Tuning a nanobody against a SmpA/OmlA family protein

The target is a SmpA/OmlA family protein from Pseudomonadota, or possibly one domain of it.

Target sequence: MRIEPFFAAVLLSACGAAENLQQATTMDMIERQVRMPKEALALTRYSRFYTAAKSGEVIGTYVASAHNDLPVGQRRWVKDIYHLPAIDDGGCFIVNVIFDPKTNRVTQAFCNGVA

The binder is a nanobody of 126 residues, starting as: QVQLVESGGGSVQAGGSLRLSCAASGNLSRVRAMGWFRQAPGKEREGVAALRIKSGSTYYADSVKGRFTVSLDNAKNTVYLQMNSLKPEDTALYYCAASFFTNKEVLLQKEFIFYWGQGTQVTVSA

Here is the predicted structure of the unmutated complex.
Amino acid sequence: MRIEPFFAAVLLSACGAAENLQQATTMDMIERQVRMPKEALALTRYSRFYTAAKSGEVIGTYVASAHNDLPVGQRRWVKDIYHLPAIDDGGCFIVNVIFDPKTNRVTQAFCNGVA
Amino acid sequence: QVQLVESGGGSVQAGGSLRLSCAASGNLSRVRAMGWFRQAPGKEREGVAALRIKSGSTYYADSVKGRFTVSLDNAKNTVYLQMNSLKPEDTALYYCAASFFTNKEVLLQKEFIFYWGQGTQVTVSA
Repeated sequence: MRIEPFFAAVLLSACGAAENLQQATTMDMIERQVRMPKEALALTRYSRFYTAAKSGEVIGTYVASAHNDLPVGQRRWVKDIYHLPAIDDGGCFIVNVIFDPKTNRVTQAFCNGVA
Repeated sequence: QVQLVESGGGSVQAGGSLRLSCAASGNLSRVRAMGWFRQAPGKEREGVAALRIKSGSTYYADSVKGRFTVSLDNAKNTVYLQMNSLKPEDTALYYCAASFFTNKEVLLQKEFIFYWGQGTQVTVSA
């Protein structure tokens, strides 16, 4: 398939590291319904990373700072769970979200916080 | 990808003991805890025991505290469940589970588990 250079640059940006329509729809659905934990900041104060687990659930990991070159307030769909932020502690600087695509519901939203 | 293979199930009289094993393989770099769940016929899958890999901390459902022990052999990537003083109520399909989360509140909650073994049957007769 040959794409004009002008359109190819746009398509490569959209297809490379950028979210596709299905991923964008899923992230919009999550962000519309998620209730951030009581001690967390507002959703927009986080850089927000998403992927699908092999079992089908969508997992979100939110970081209250820029992370992996993603600014606060922006979001990114990553390749797999191994590319989510791997931060074990930090309390509500890290928020985890689980979304069940079979029911289209966020089922969990919780801070890190290991005692 | 994580693969979990359980073994060691079987039939035993009440008061007896069994030891379950779960060998983990694949990319374990995000696995933070391992544990055991069980499902009796007609019931929801429930958490039984879990172990945090880094700290070695263990957590148990109230129904098994004092009777079951979870342990880990890091060299073999194998988690064990020693089940003593078995009761007919312990009859279930036992599943190995791997968790990416370290929060103790979620270690025994099935909704936070994305990798499961196929299960091994434990039957305890009166």

The site includes a helical stretch carrying I81 and Y82, strands bearing I59, I98 and F110, and a loop with the acidic D88 and D89. Numbering runs sequentially along each chain, not by an antibody scheme. All structures and outcomes here are computed predictions, with nothing measured in a lab. Each candidate is built from, and compared with, the best design so far, called the incumbent.

Problem. In CDR1, binder R30 hydrogen-bonds to the backbone of target I81 and L84 and rests against Y82 and A86. Binder R52, in CDR2, has no steady target contact. Do R30E and R52Q together improve predicted binding, or are they a liability?

Solution. They are a serious liability, and the binder can no longer be placed with confidence. Glutamate cannot donate arginine's hydrogen bonds, a plausible cause, though R52Q may contribute.

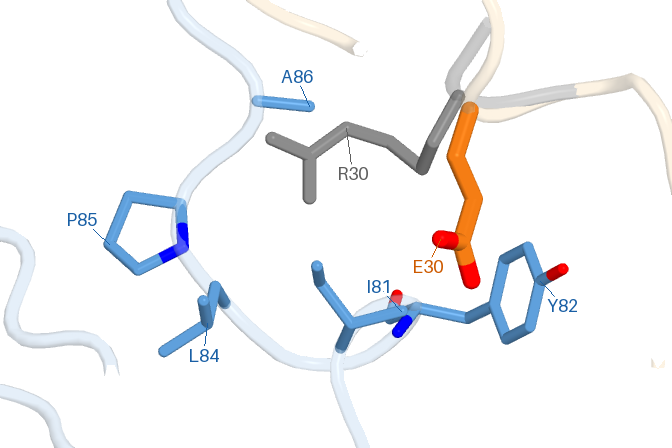
R30E, with the variant laid onto the earlier pose, showing the old side chain in gray, the new in orange, and target I81, Y82, L84, P85 and A86 in blue. Each close-up shows one of several predicted models, with close polar atoms joined by dashes; the discussion ignores those that don't recur across predictions.

Problem. Binder F114, in CDR3, lies against target A53, E57, I59 and I98. Is the F114V candidate a poorer binder than the incumbent?

Solution. No, it is predicted to be equivalent, and the incumbent stays. The binder sits differently, with V114 against target I81 and Y82, so this says little about whether valine can fill the ring's original place.

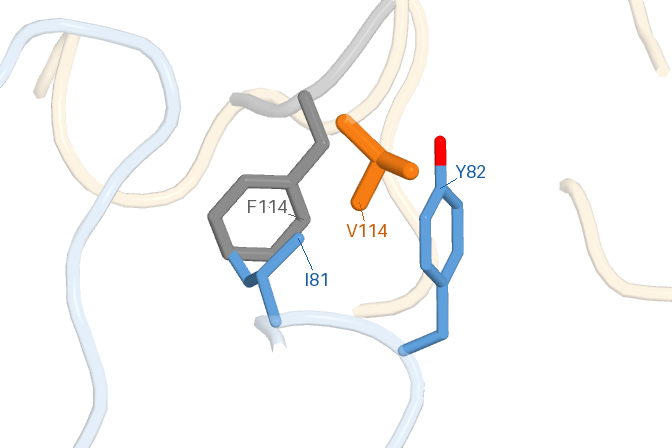
F114V near target I81 and Y82, with the old binder laid onto the new pose.

Problem. Binder R30 holds the target backbone at I81 and L84, while CDR3's F112 covers target I98, Q108 and F110. Do R30K and F112L make a better or a worse binder?

Solution. A worse one, by prediction. L112 keeps the same partners, but K30 bonds to the backbone of target Y82 instead, and binder F101 and F114 lose target I98, though some contacts form elsewhere. Lysine may be unable to reproduce arginine's spread of hydrogen bonds, but neither substitution is tested alone.

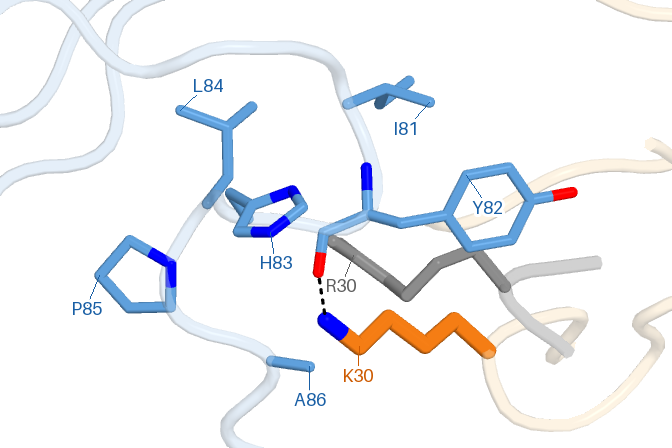
R30K beside target residues I81 through A86.

Problem. In CDR3, F100 touches target I81, and N103 meets target F110 and hydrogen-bonds to the backbone of C111. Are F100K and N103T a help, a hindrance, or neither?

Solution. Neither, as modelled, so they are not kept. In a changed pose, K100 bonds to the backbone of target Y82 and L84, and T103 touches target N112. The new contacts may offset those lost.

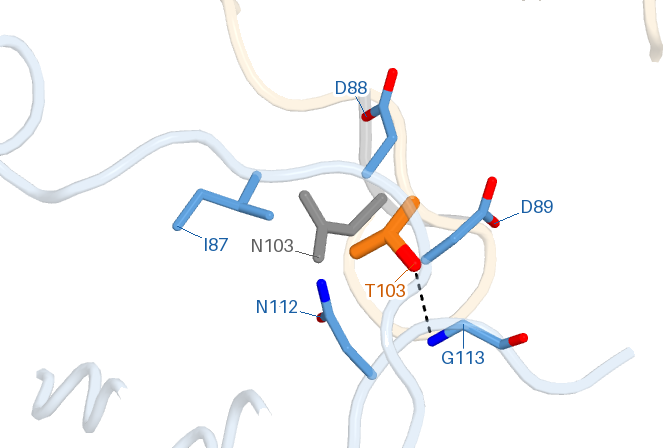
N103T near target D88, D89, N112 and G113, with the old binder laid onto the new pose.

Problem. F100I changes the binder residue resting on target I81, and Q109K changes a CDR3 residue with no steady target partner. Should this candidate bind worse than the incumbent?

Solution. No, it is expected to bind better, and both substitutions carry forward. I100 still meets target I81, and K109 still has no steady partner. Isoleucine may fit more neatly, or the added positive charge may suit the site's acidic residues, but the contacts do not explain the gain.

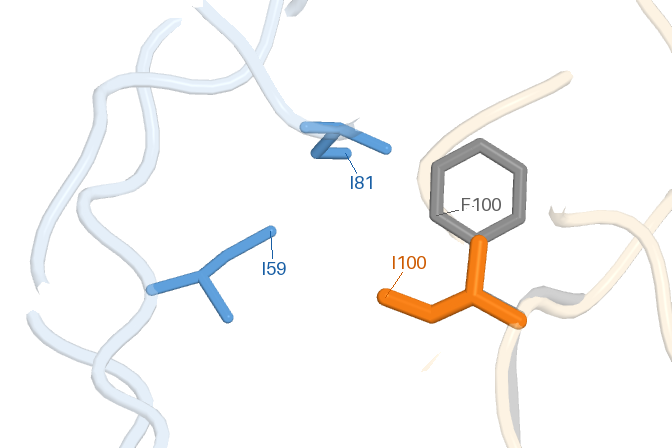
F100I with target I59 and I81.

Problem. Binder N103 now lies against target F110 and N112 and bonds to the backbone of C111. Does N103S improve binding, or is it a liability?

Solution. It is a large predicted liability. S103 only grazes target F110, C111 and G113, and binder F114 loses target E57 and I98. Serine is probably too short to make the backbone bond in this pose.

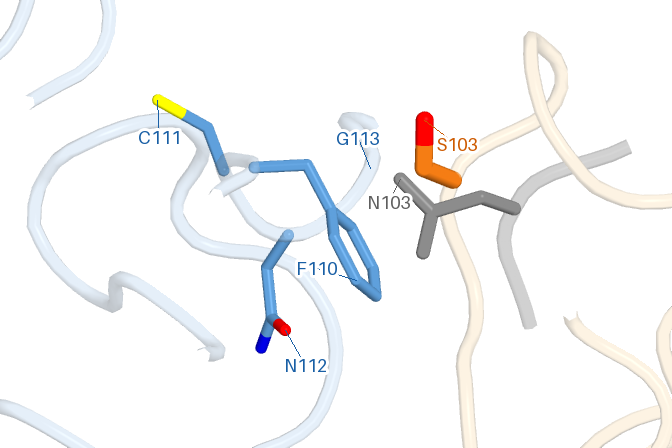
N103S with target F110, C111, N112 and G113.

Problem. Binder F101, in CDR3, sits on the target's strands at N96, I98 and F110. Is the F101L candidate a poorer binder?

Solution. Yes, it is computed to be far poorer, and no reliable placement emerges. Leucine is also hydrophobic, so the position seems to need the broad, flat face of an aromatic ring.

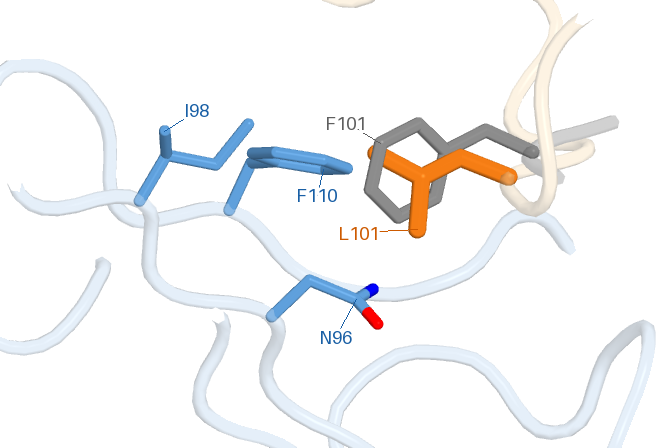
F101L with target N96, I98 and F110.

Problem. Next along CDR3, T102 touches target D88. Does T102R turn this into a better or a worse binder?

Solution. A better binder is predicted, and it becomes the incumbent. R102 keeps the contact with target D88 and adds a salt bridge to D89, although binder F101 loses target I98. A long, positive side chain likely suits this acidic loop.

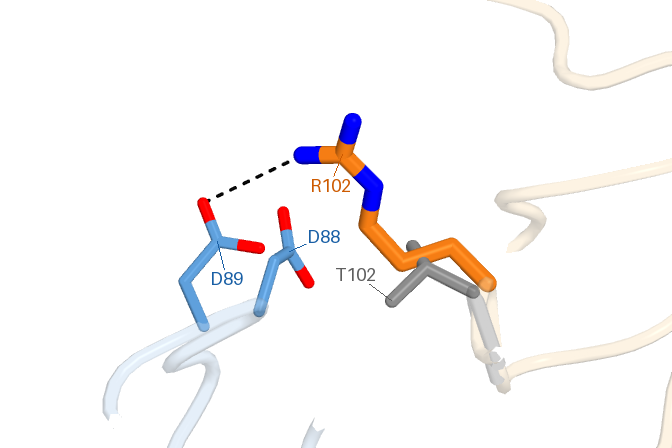
T102R with target D88 and D89.

Problem. Binder R102 now leans on target D88 and pairs with D89. What is your verdict on R102E: help, hindrance, or neither?

Solution. A hindrance to modelled binding, so arginine stays. E102 brings a negative charge close to both aspartates, probably replacing attraction with repulsion.

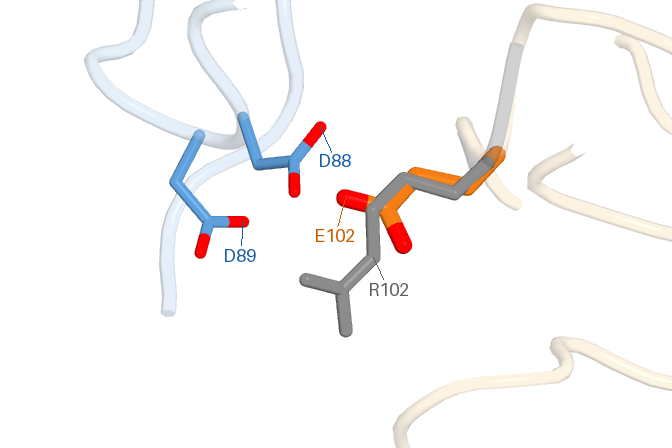
R102E with target D88 and D89.

Problem. Binder Y115, at the end of CDR3, only brushes target I81 and Y82. Should Y115G bind worse than the incumbent?

Solution. Yes, it is expected to bind far worse. G115 has no steady target contact, binder I100 loses target I81, and binder F114 loses target I98, although F101 regains it. Tyrosine may brace CDR3 in a way that flexible glycine cannot. A residue can matter while hardly touching the target.

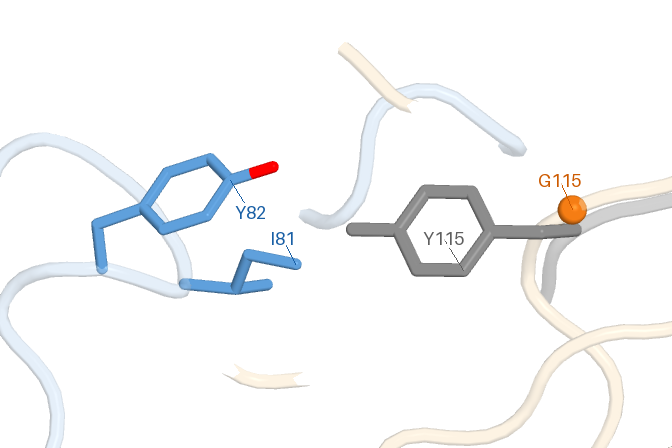
Y115G with target I81 and Y82.

Problem. CDR1's N27 rests on target Y82 and hydrogen-bonds to it through its own backbone, while binder N103 bonds to the backbone of target C111. Do N27T and N103F improve binding, or are they a liability?

Solution. They are a major liability in the prediction. T27 preserves both interactions. F103 lies against target F110, N112 and G113, but its ring cannot supply the hydrogen bond. That loss is the likelier cause, echoing N103S, though N27T is not ruled out.

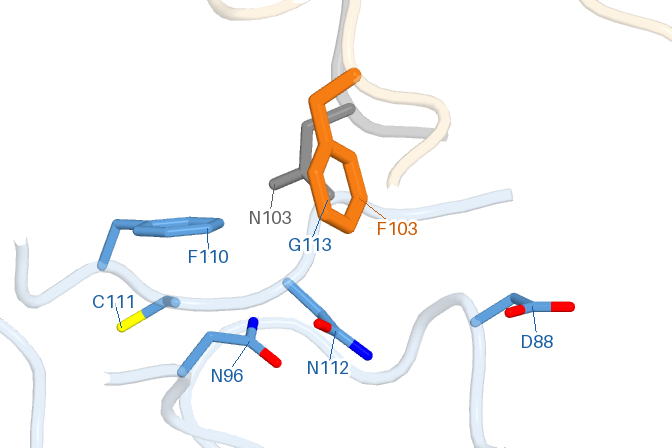
N103F with target D88, N96 and F110 through G113.

Problem. Binder F112 spans target I98, Q108 and F110. Is the F112T candidate a poorer binder than the incumbent?

Solution. No, it is predicted to be better, and the substitution is kept. T112 retains target I98 and Q108 but leaves F110. Binder F101 regains target I98, binder E111 reaches target T107, and the framework's Q1 leaves target K54. A smaller side chain may let its neighbours settle against the strands.

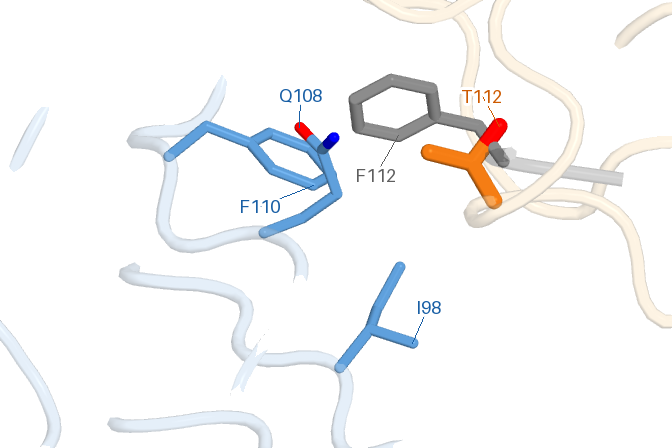
F112T with target I98, Q108 and F110.

Problem. Binder I100 contacts target I81, and binder T112 contacts target I98 and Q108. Would you expect I100L with T112L to give a better or a worse binder?

Solution. A much worse one, as computed. L100 only skims target I59 and I81, while L112 adds target F110. Other contacts appear, but binder R30, E111 and F114 stop nestling against target I81, T107 and A53, respectively. Altered branching at 100, extra bulk at 112, or both may disturb the fit.

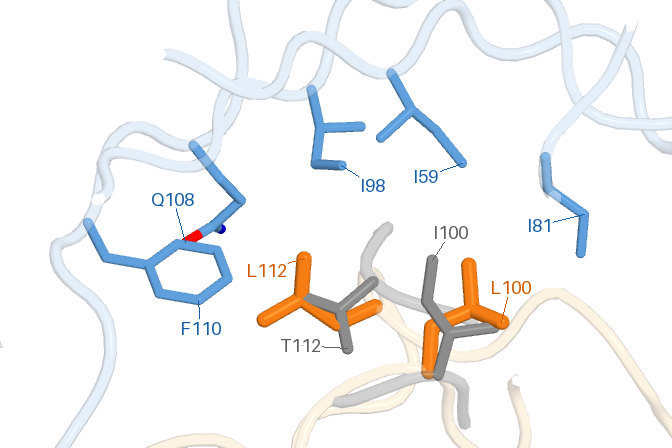
T112L and I100L with target I59, I81, I98, Q108 and F110.

Problem. Binder F101 covers target N96, I98 and F110, and binder R102 forms a salt bridge with target D89. Are F101Y and R102S a help, a hindrance, or neither?

Solution. Neither, really: predicted binding is comparable, and the incumbent stays. Y101 keeps the ring's partners, while S102 trades the salt bridge for a hydrogen bond to the backbone of target D88. That bond may compensate, or tyrosine may offset a loss; the pair cannot tell us which.

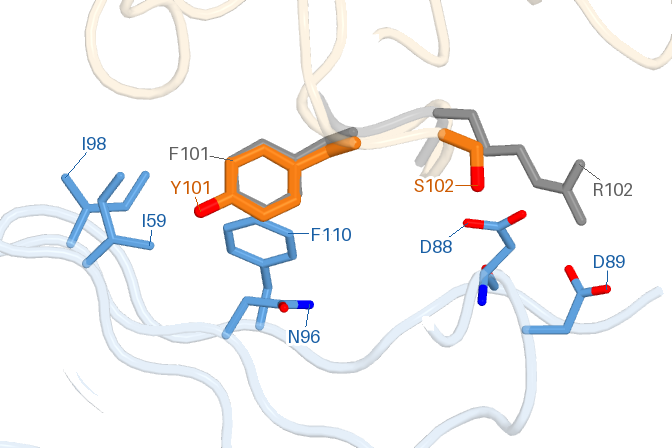
F101Y and R102S with target I59, D88, D89, N96, I98 and F110.

Problem. Binder V106, in CDR3, rests against target F110. Should the V106L candidate bind worse than the incumbent?

Solution. Yes, weaker binding is predicted. L106 still meets target F110, as binder N103 now does, but binder E111 loses target T107, and binder Q1 returns to target K54. The longer side chain may nudge CDR3 out of position.

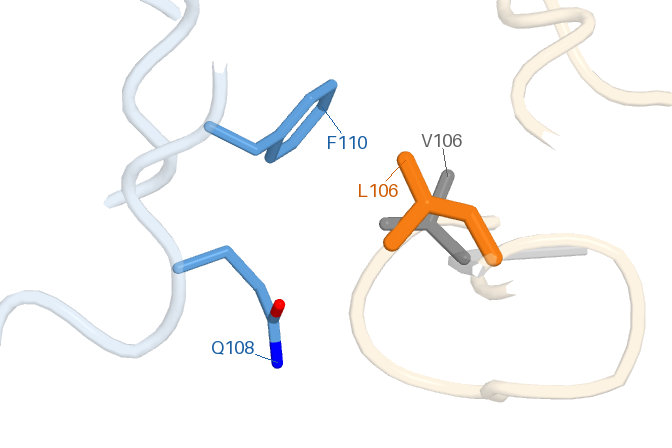
V106L with target Q108 and F110.

Problem. Binder R32, in CDR1, lies against target D88 and forms a salt bridge with it. Does R32T improve binding, or is it a liability?

Solution. It is a severe liability for modelled binding. T32 has no steady target contact. Binder R102 switches its salt bridge from target D89 to D88, and binder E111 and T112 lose target T107 and Q108, respectively. R102 apparently cannot stand in for R32 as an anchor.

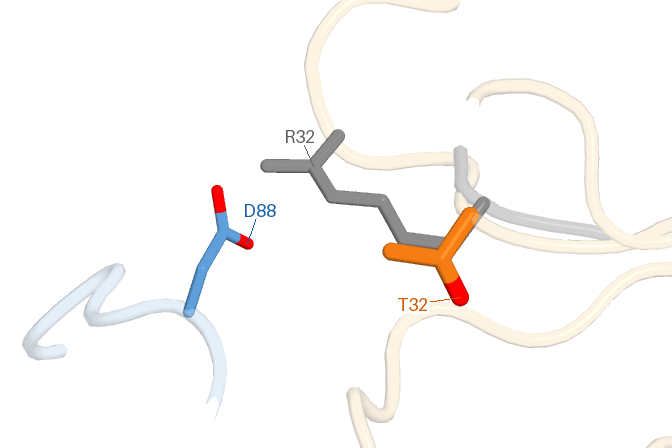
R32T with target D88.

The best design overall carries F100I, T102R, Q109K and F112T. It is predicted to bind far better than the starting design, with a confidently modelled interface.

Final sequence: QVQLVESGGGSVQAGGSLRLSCAASGNLSRVRAMGWFRQAPGKEREGVAALRIKSGSTYYADSVKGRFTVSLDNAKNTVYLQMNSLKPEDTALYYCAASIFRNKEVLLKKETIFYWGQGTQVTVSA

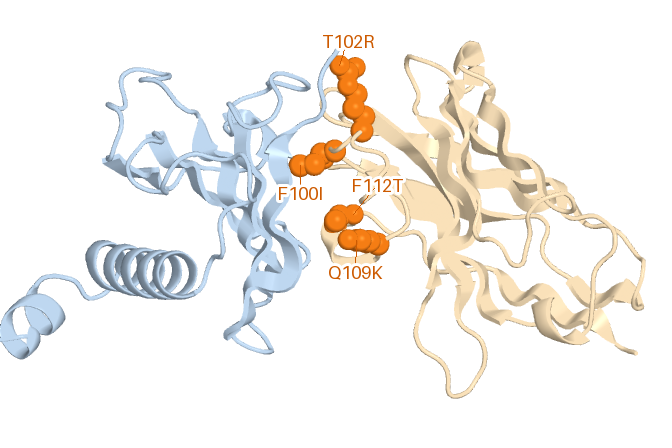
The final complex, with the target pale blue, the binder pale orange, and side chains that differ from the start as orange spheres.

What does this target want from a binder? At its acidic loop, the predictions favor binder R32 against target D88 and binder R102 against target D89. Serine at 102 is tolerated alongside F101Y, whereas glutamate there, or threonine at 32, is disfavored. They also favor side chains that reach the target's backbone: binder R30 for I81, L84 and P85, and binder N103 for C111. The evidence for R30 comes only from paired substitutions.

On the hydrophobic surfaces, the predictions favor fit over bulk. In the binder, that means an aromatic ring at 101, compact valine at 106, threonine at 112 and, less certainly, isoleucine at 100. F114 covers the strands in this pose, though valine does about as well in another, and K109 has no isolated role. The predictions argue against treating leucine as a safe swap for any hydrophobic residue, and against reducing Y115 to glycine merely because it makes so little contact.